How do we cover a greasy stretch of protein surface while also satisfying the polar and charged groups around it? That is the problem posed by our site on trafficking protein particle complex subunit 4, where helices and strands present hydrophobic side chains beside serines, glutamates and an arginine.

Here is the target: MTINSIYILNKAGTLIYQNDFGNTEKLSHNSYIRLGSTFHSLHAIASNLSPVSGSSSGIEVIETEAFKLQCFQTHTGIKFYVIADPNHQQLEELLHGVYELYTDYVLKNPFYEIEMQIRCDLFDYKLNRLLGVRE

And here is our starting design, an 89-residue helical minibinder: SPPRRLTGTPAQRRRWAEEDERDGRLLVRQAGIYRDAAFAYVRRKLKAAGGDSAAGLREQRRIIADFERQFDALTAAILADFPRDVEAR

Folding the sequences together gives this model.
Amino acid sequence: MTINSIYILNKAGTLIYQNDFGNTEKLSHNSYIRLGSTFHSLHAIASNLSPVSGSSSGIEVIETEAFKLQCFQTHTGIKFYVIADPNHQQLEELLHGVYELYTDYVLKNPFYEIEMQIRCDLFDYKLNRLLGVRE
Amino acid sequence: SPPRRLTGTPAQRRRWAEEDERDGRLLVRQAGIYRDAAFAYVRRKLKAAGGDSAAGLREQRRIIADFERQFDALTAAILADFPRDVEAR
């Protein structure tokens, strides 16, 4: 049971962080940007079609035979989502840990401009440890 | 990152074209994953809002049809960004 990938989008749908794990074949940077904007567009379409939107609660789960996807959105509009093996049981806890790393090592950096790309080696290091502990 | 196609050798350019075709297939596949997630969300919210009446079911069908039209347009835009006739074979 593995985490395949993680994506973080700003409120405008811009990809600010992405990583692939395990044996997943890497895509081009432009392809990851397109995937993030596609998710943002579909999320916005779904929210507009829902008569009662609860998207501010942040955590939505989908499971199929081929994959499990879990997403949550902060009240400031930042979206976190992961794609994993279909039987992965700990995605909610994992995403909570990722959000804590984001707040502790990205948002608390006084030189980080909000909504911008995450370029923080410590965030990357801590994230890899979080995922290694779970597997 | 600078465009790599401006300076590549023939072998590099072939490799980059193969990567683009693979990426196009993976993008369409992953957009389908995102569609399924968004669709499941919409259905859950409609069900939670008490859409079991005949009028509610008709509205749900209309919303699903609208969503599928918008997804088809998005998929077409993704495919238009990749050469459809790059070698055709």

Every structure and binding effect here is computed; nothing is measured. Each round edits the best design so far, which we call the template.

## Round 1: I63K

We begin on the binder's second helix with I63K, replacing an isoleucine that rests against target L49. Predicted affinity is essentially unchanged, and we keep the template. Lysine still meets L49, so its hydrocarbon stem can probably stand in for isoleucine.

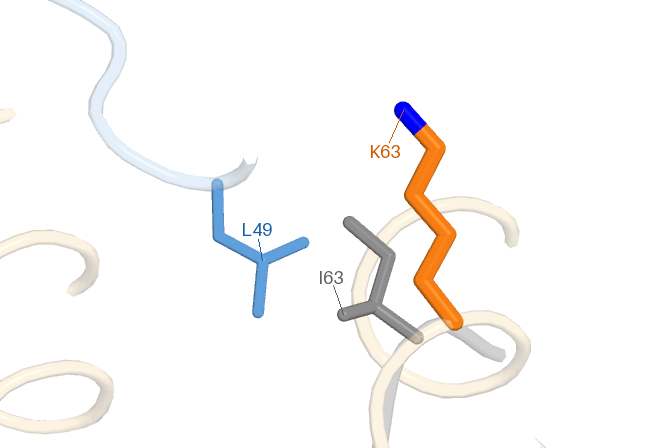
I63K beside target L49, with the old binder laid onto the new pose, the old side chain gray, the new one orange and the target blue. Dashes in these pictures mark polar contacts in a single prediction; the text counts only contacts that most of the models share.

## Round 2: D23R

On the first helix, D23R reverses the charge of an aspartate that hydrogen-bonds to target S28 and S31. The variant ranks about the same and is set aside. Arginine gives up the serines for a salt bridge with target E25, plausibly an even trade.

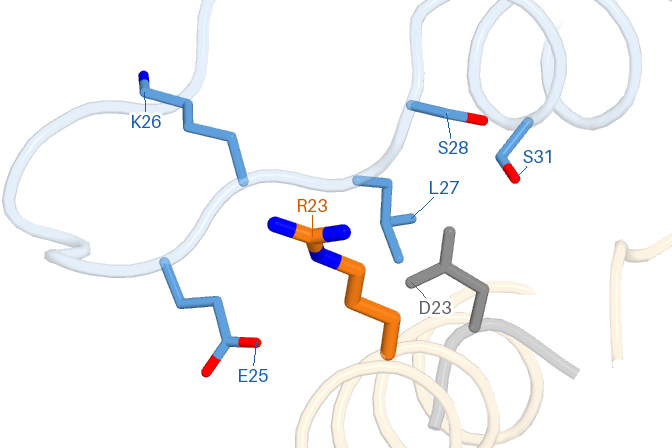
D23R with target E25, K26, L27, S28 and S31.

## Round 3: F71V

F71V shrinks a second-helix residue that lies against target L42. The result is a large predicted gain, and this becomes the template.

Valine keeps the L42 contact, while binder F67 shifts from target L42 to A46. Perhaps the ring at position 71 crowds its neighbours, and a smaller side chain lets the helix settle.

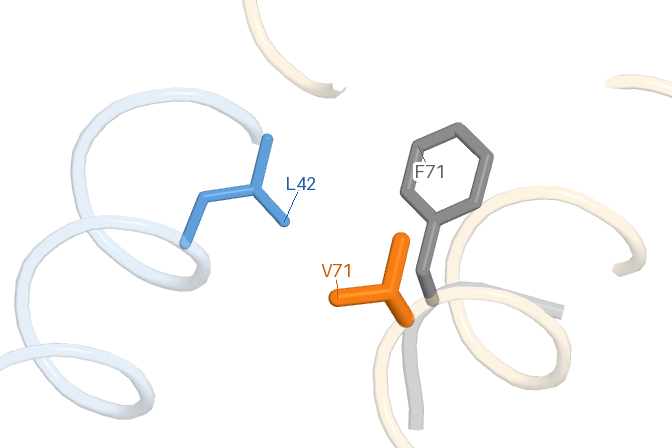
F71V next to target L42.

## Round 4: A37F

A37F enlarges a first-helix alanine that touches target I62. Predicted affinity decreases sharply, so the template stands.

The ring reaches target I62 and L69, but farther along, binder D23 loses its hydrogen bond to target S31. In this sequence, accommodating the ring may disturb how the helix sits.

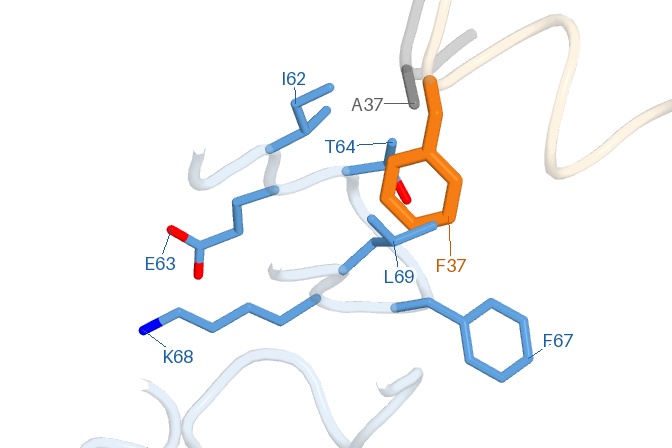
A37F among target I62, E63, T64, F67, K68 and L69.

## Round 5: Y34N + F67S + Q70L

Now consider Y34N + F67S + Q70L. Binder Y34 nestles among target L35, F39, L69, Y81 and I83, hydrogen-bonding to Y81. Binder F67 covers target I45, A46 and L49, and binder Q70 also meets I45.

This variant ranks far worse and is dropped. It has no reliable modelled placement, so we cannot read new contacts. Losing two aromatic rings is a likely cause, though we cannot separate the three edits.

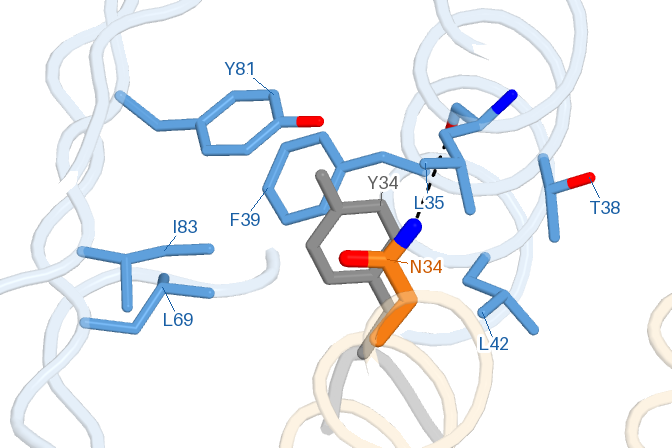
Y34N with target L35, T38, F39, L42, L69, Y81 and I83.

## Round 6: L26W

With L26W, tryptophan replaces a first-helix leucine lying against target E25 and L27. We see a large predicted loss and keep leucine. The binder's position on the target becomes uncertain; the indole may simply be too bulky beside this target loop.

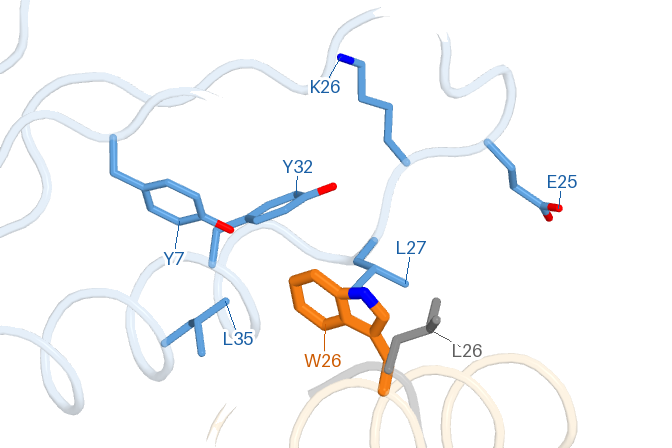
L26W with target Y7, E25, K26, L27, Y32 and L35.

## Round 7: Y41H

Y41H puts a smaller ring on the first helix, where tyrosine contacts target A46. Predicted affinity decreases steeply, and tyrosine stays.

Histidine hydrogen-bonds to target S56 and the backbone of G58, and touches G58 and I59. Why don't those bonds help? Polar groups must shed water to pair up, so they may not repay the lost hydrophobic packing.

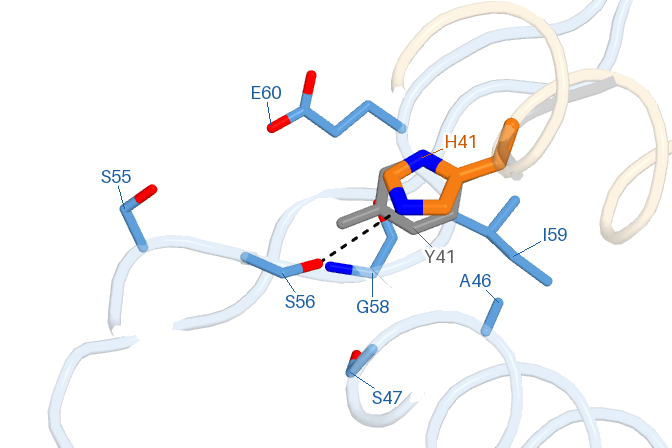
Y41H with target A46, S47, S55, S56, G58, I59 and E60.

## Round 8: D23E + A37D + Q70I

Next comes D23E + A37D + Q70I. In the template, D23 hydrogen-bonds to target S28 and S31, A37 touches target I62, and Q70 touches target I45.

The predicted loss is large, and we keep none of these edits. No trustworthy bound arrangement emerges. Burying aspartate beside target I62 could be costly, but either of the other edits might contribute.

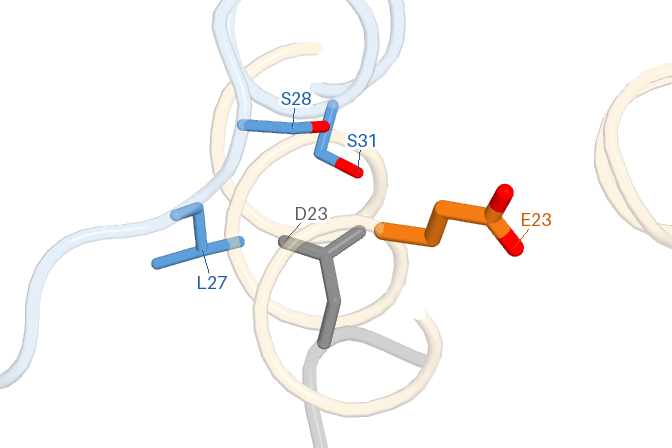
D23E near target L27, S28 and S31, with the variant laid onto the earlier design's pose.

## Round 9: A37F + G50L + T75D

In A37F + G50L + T75D, we again replace the alanine against target I62. Neither binder G50, on the first helix, nor T75, on the second, has a steady target contact. The combination ranks far better, and all three edits enter the template.

Binder F37 now lies among target I62, T64, F67, K68, L69 and I83. Binder L50 grazes target P51, which binder L46 now contacts too, while D75 finds no steady partner. The binder gives up Q30's hydrogen bond to target Y7 and Y34's contact with target L69.

Remember that A37F alone gives a large predicted loss on the same template. One or both companions make the difference, perhaps by helping the helix seat the ring, but we cannot say which.

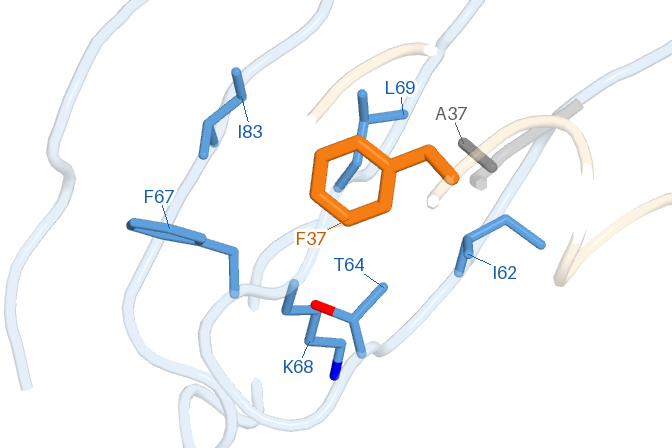
A37F among target I62, T64, F67, K68, L69 and I83.

## Round 10: F37R + A49F + F67V

F37R + A49F + F67V changes that ring, the alanine against target P51, and the phenylalanine over target I45, A46 and L49. Predicted affinity decreases greatly, leaving the template as it is.

The modelled complex is too uncertain to interpret. A charge in the hydrophobic patch around binder position 37 is one suspect, alongside crowding at 49 and lost packing at 67.

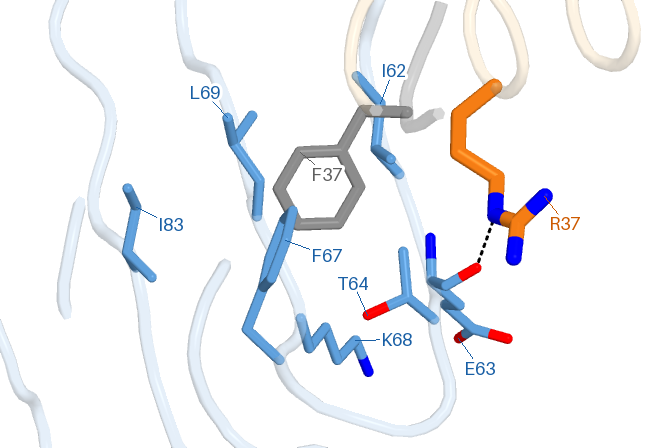
F37R with target I62, E63, T64, F67, K68, L69 and I83.

## Round 11: A31V

A31V adds bulk to a first-helix alanine that only brushes target L35. The ranking hardly moves, so alanine remains. Valine reaches target T38, suggesting there is room here but little to earn by filling it.

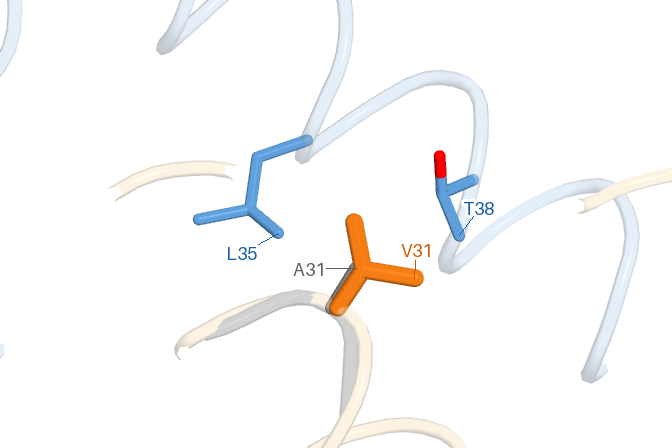
A31V beside target L35 and T38.

## Round 12: K45R

K45R preserves the charge of a first-helix lysine leaning on target V52. There is no appreciable predicted gain or loss, and we retain lysine. Arginine instead hydrogen-bonds to target S56, apparently an interaction of similar worth.

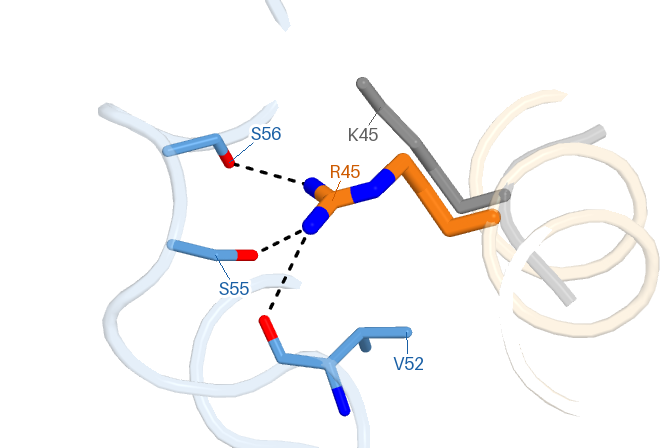
K45R with target V52, S55 and S56.

## Round 13: F67Y

F67Y adds a hydroxyl to the binder ring covering target I45, A46 and L49. This ranks worse, and phenylalanine stays. Tyrosine holds on to I45 and L49 but loses A46, probably because its polar tip fits poorly against this nonpolar helix face.

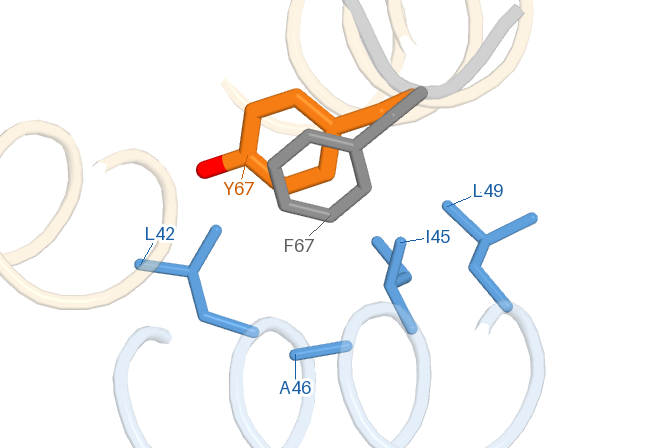
Binder F67Y with target L42, I45, A46 and L49.

## Round 14: P83D

P83D replaces a proline late in the second helix that makes no lasting target contact. Predicted affinity increases, giving us a new template.

Aspartate has no steady partner either, so look at its neighbours. Binder I78 and F82 now meet target R34, and binder D85 hydrogen-bonds to target N30. Meanwhile, I78 leaves target T38 and binder L27 leaves target S31. Removing proline's backbone constraint may let this segment lie closer, and the negative charge may suit the nearby target arginine.

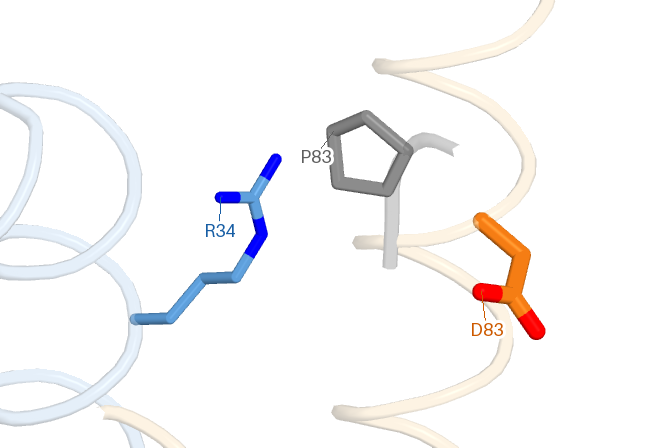
P83D and target R34.

## Round 15: D23N + L26F + F37E

D23N + L26F + F37E alters three first-helix residues: the aspartate bonded to target S28 and S31, the leucine against target E25 and L27, and the ring in the patch around target I62. A large predicted loss follows, and we discard the variant.

Binder N23 touches target L27 without the serine bonds, F26 meets target L27 and L35, and E37 retains only target I62. Binder Y34 also loses target T38 and Y81, including its hydrogen bond. Swapping a well-packed ring for a charge seems a likely contributor, though no edit is isolated.

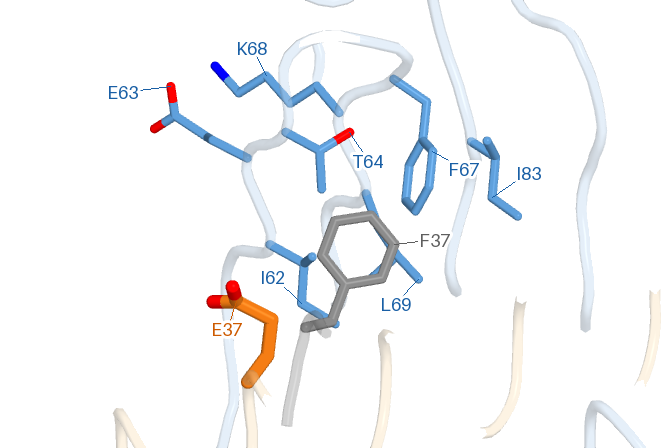
F37E with target I62, E63, T64, F67, K68, L69 and I83.

## Round 16: A31V

We return to A31V on the updated template, where alanine still just grazes target L35. Predicted affinity stays level, and the edit is not kept. Valine only skims target L35 and T38, presumably too lightly to matter.

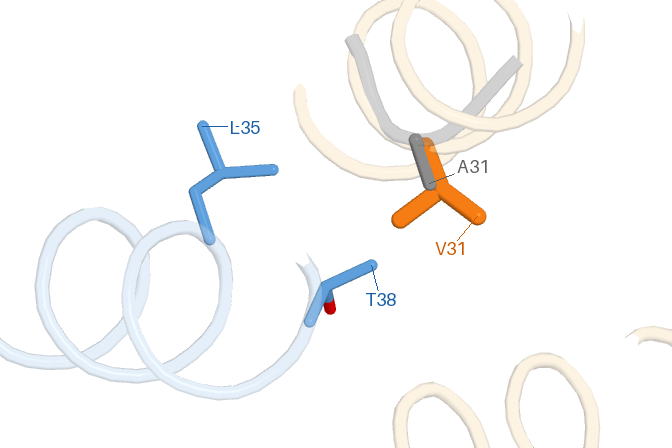
A31V with target L35 and T38.

## What this target wants

Our best design is the template from round 14. It carries A37F + G50L + F71V + T75D + P83D and ranks far better than the start.

Its sequence is: SPPRRLTGTPAQRRRWAEEDERDGRLLVRQAGIYRDFAFAYVRRKLKAALGDSAAGLREQRRIIADFERQVDALDAAILADFDRDVEAR

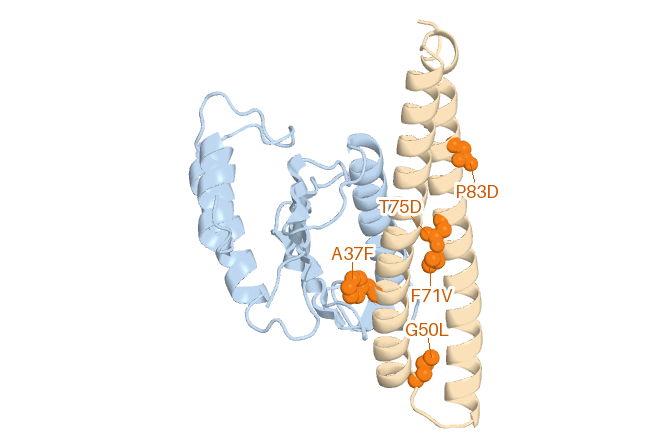
The final complex, with the target pale blue, the binder pale orange and side chains that differ from the start as orange spheres.

So what do the predictions favor? On the binder's first helix, they favor an aromatic row: Y34 hydrogen-bonded to target Y81, F37 in the patch around target I62 and L69, and Y41 between target A46 and the G58 loop. F37 comes with a condition, since it is favored only in the company of G50L + T75D. Binder L26 covers the target loop at one end of this row, and binder L46 and L50 meet target P51 at the other.

On the second helix, they favor phenylalanine over tyrosine at 67, compact valine at 71, and aspartate over proline at 83, with binder D81 and D85 forming salt bridges to target R34. Binder positions 23, 31, 45 and 63 tolerate the single edits we have seen.

The predictions argue against tryptophan at binder position 26 and histidine at 41. More tentatively, because those edits come in groups, they also argue against a charge at 37 and against stripping the rings from 34 and 67.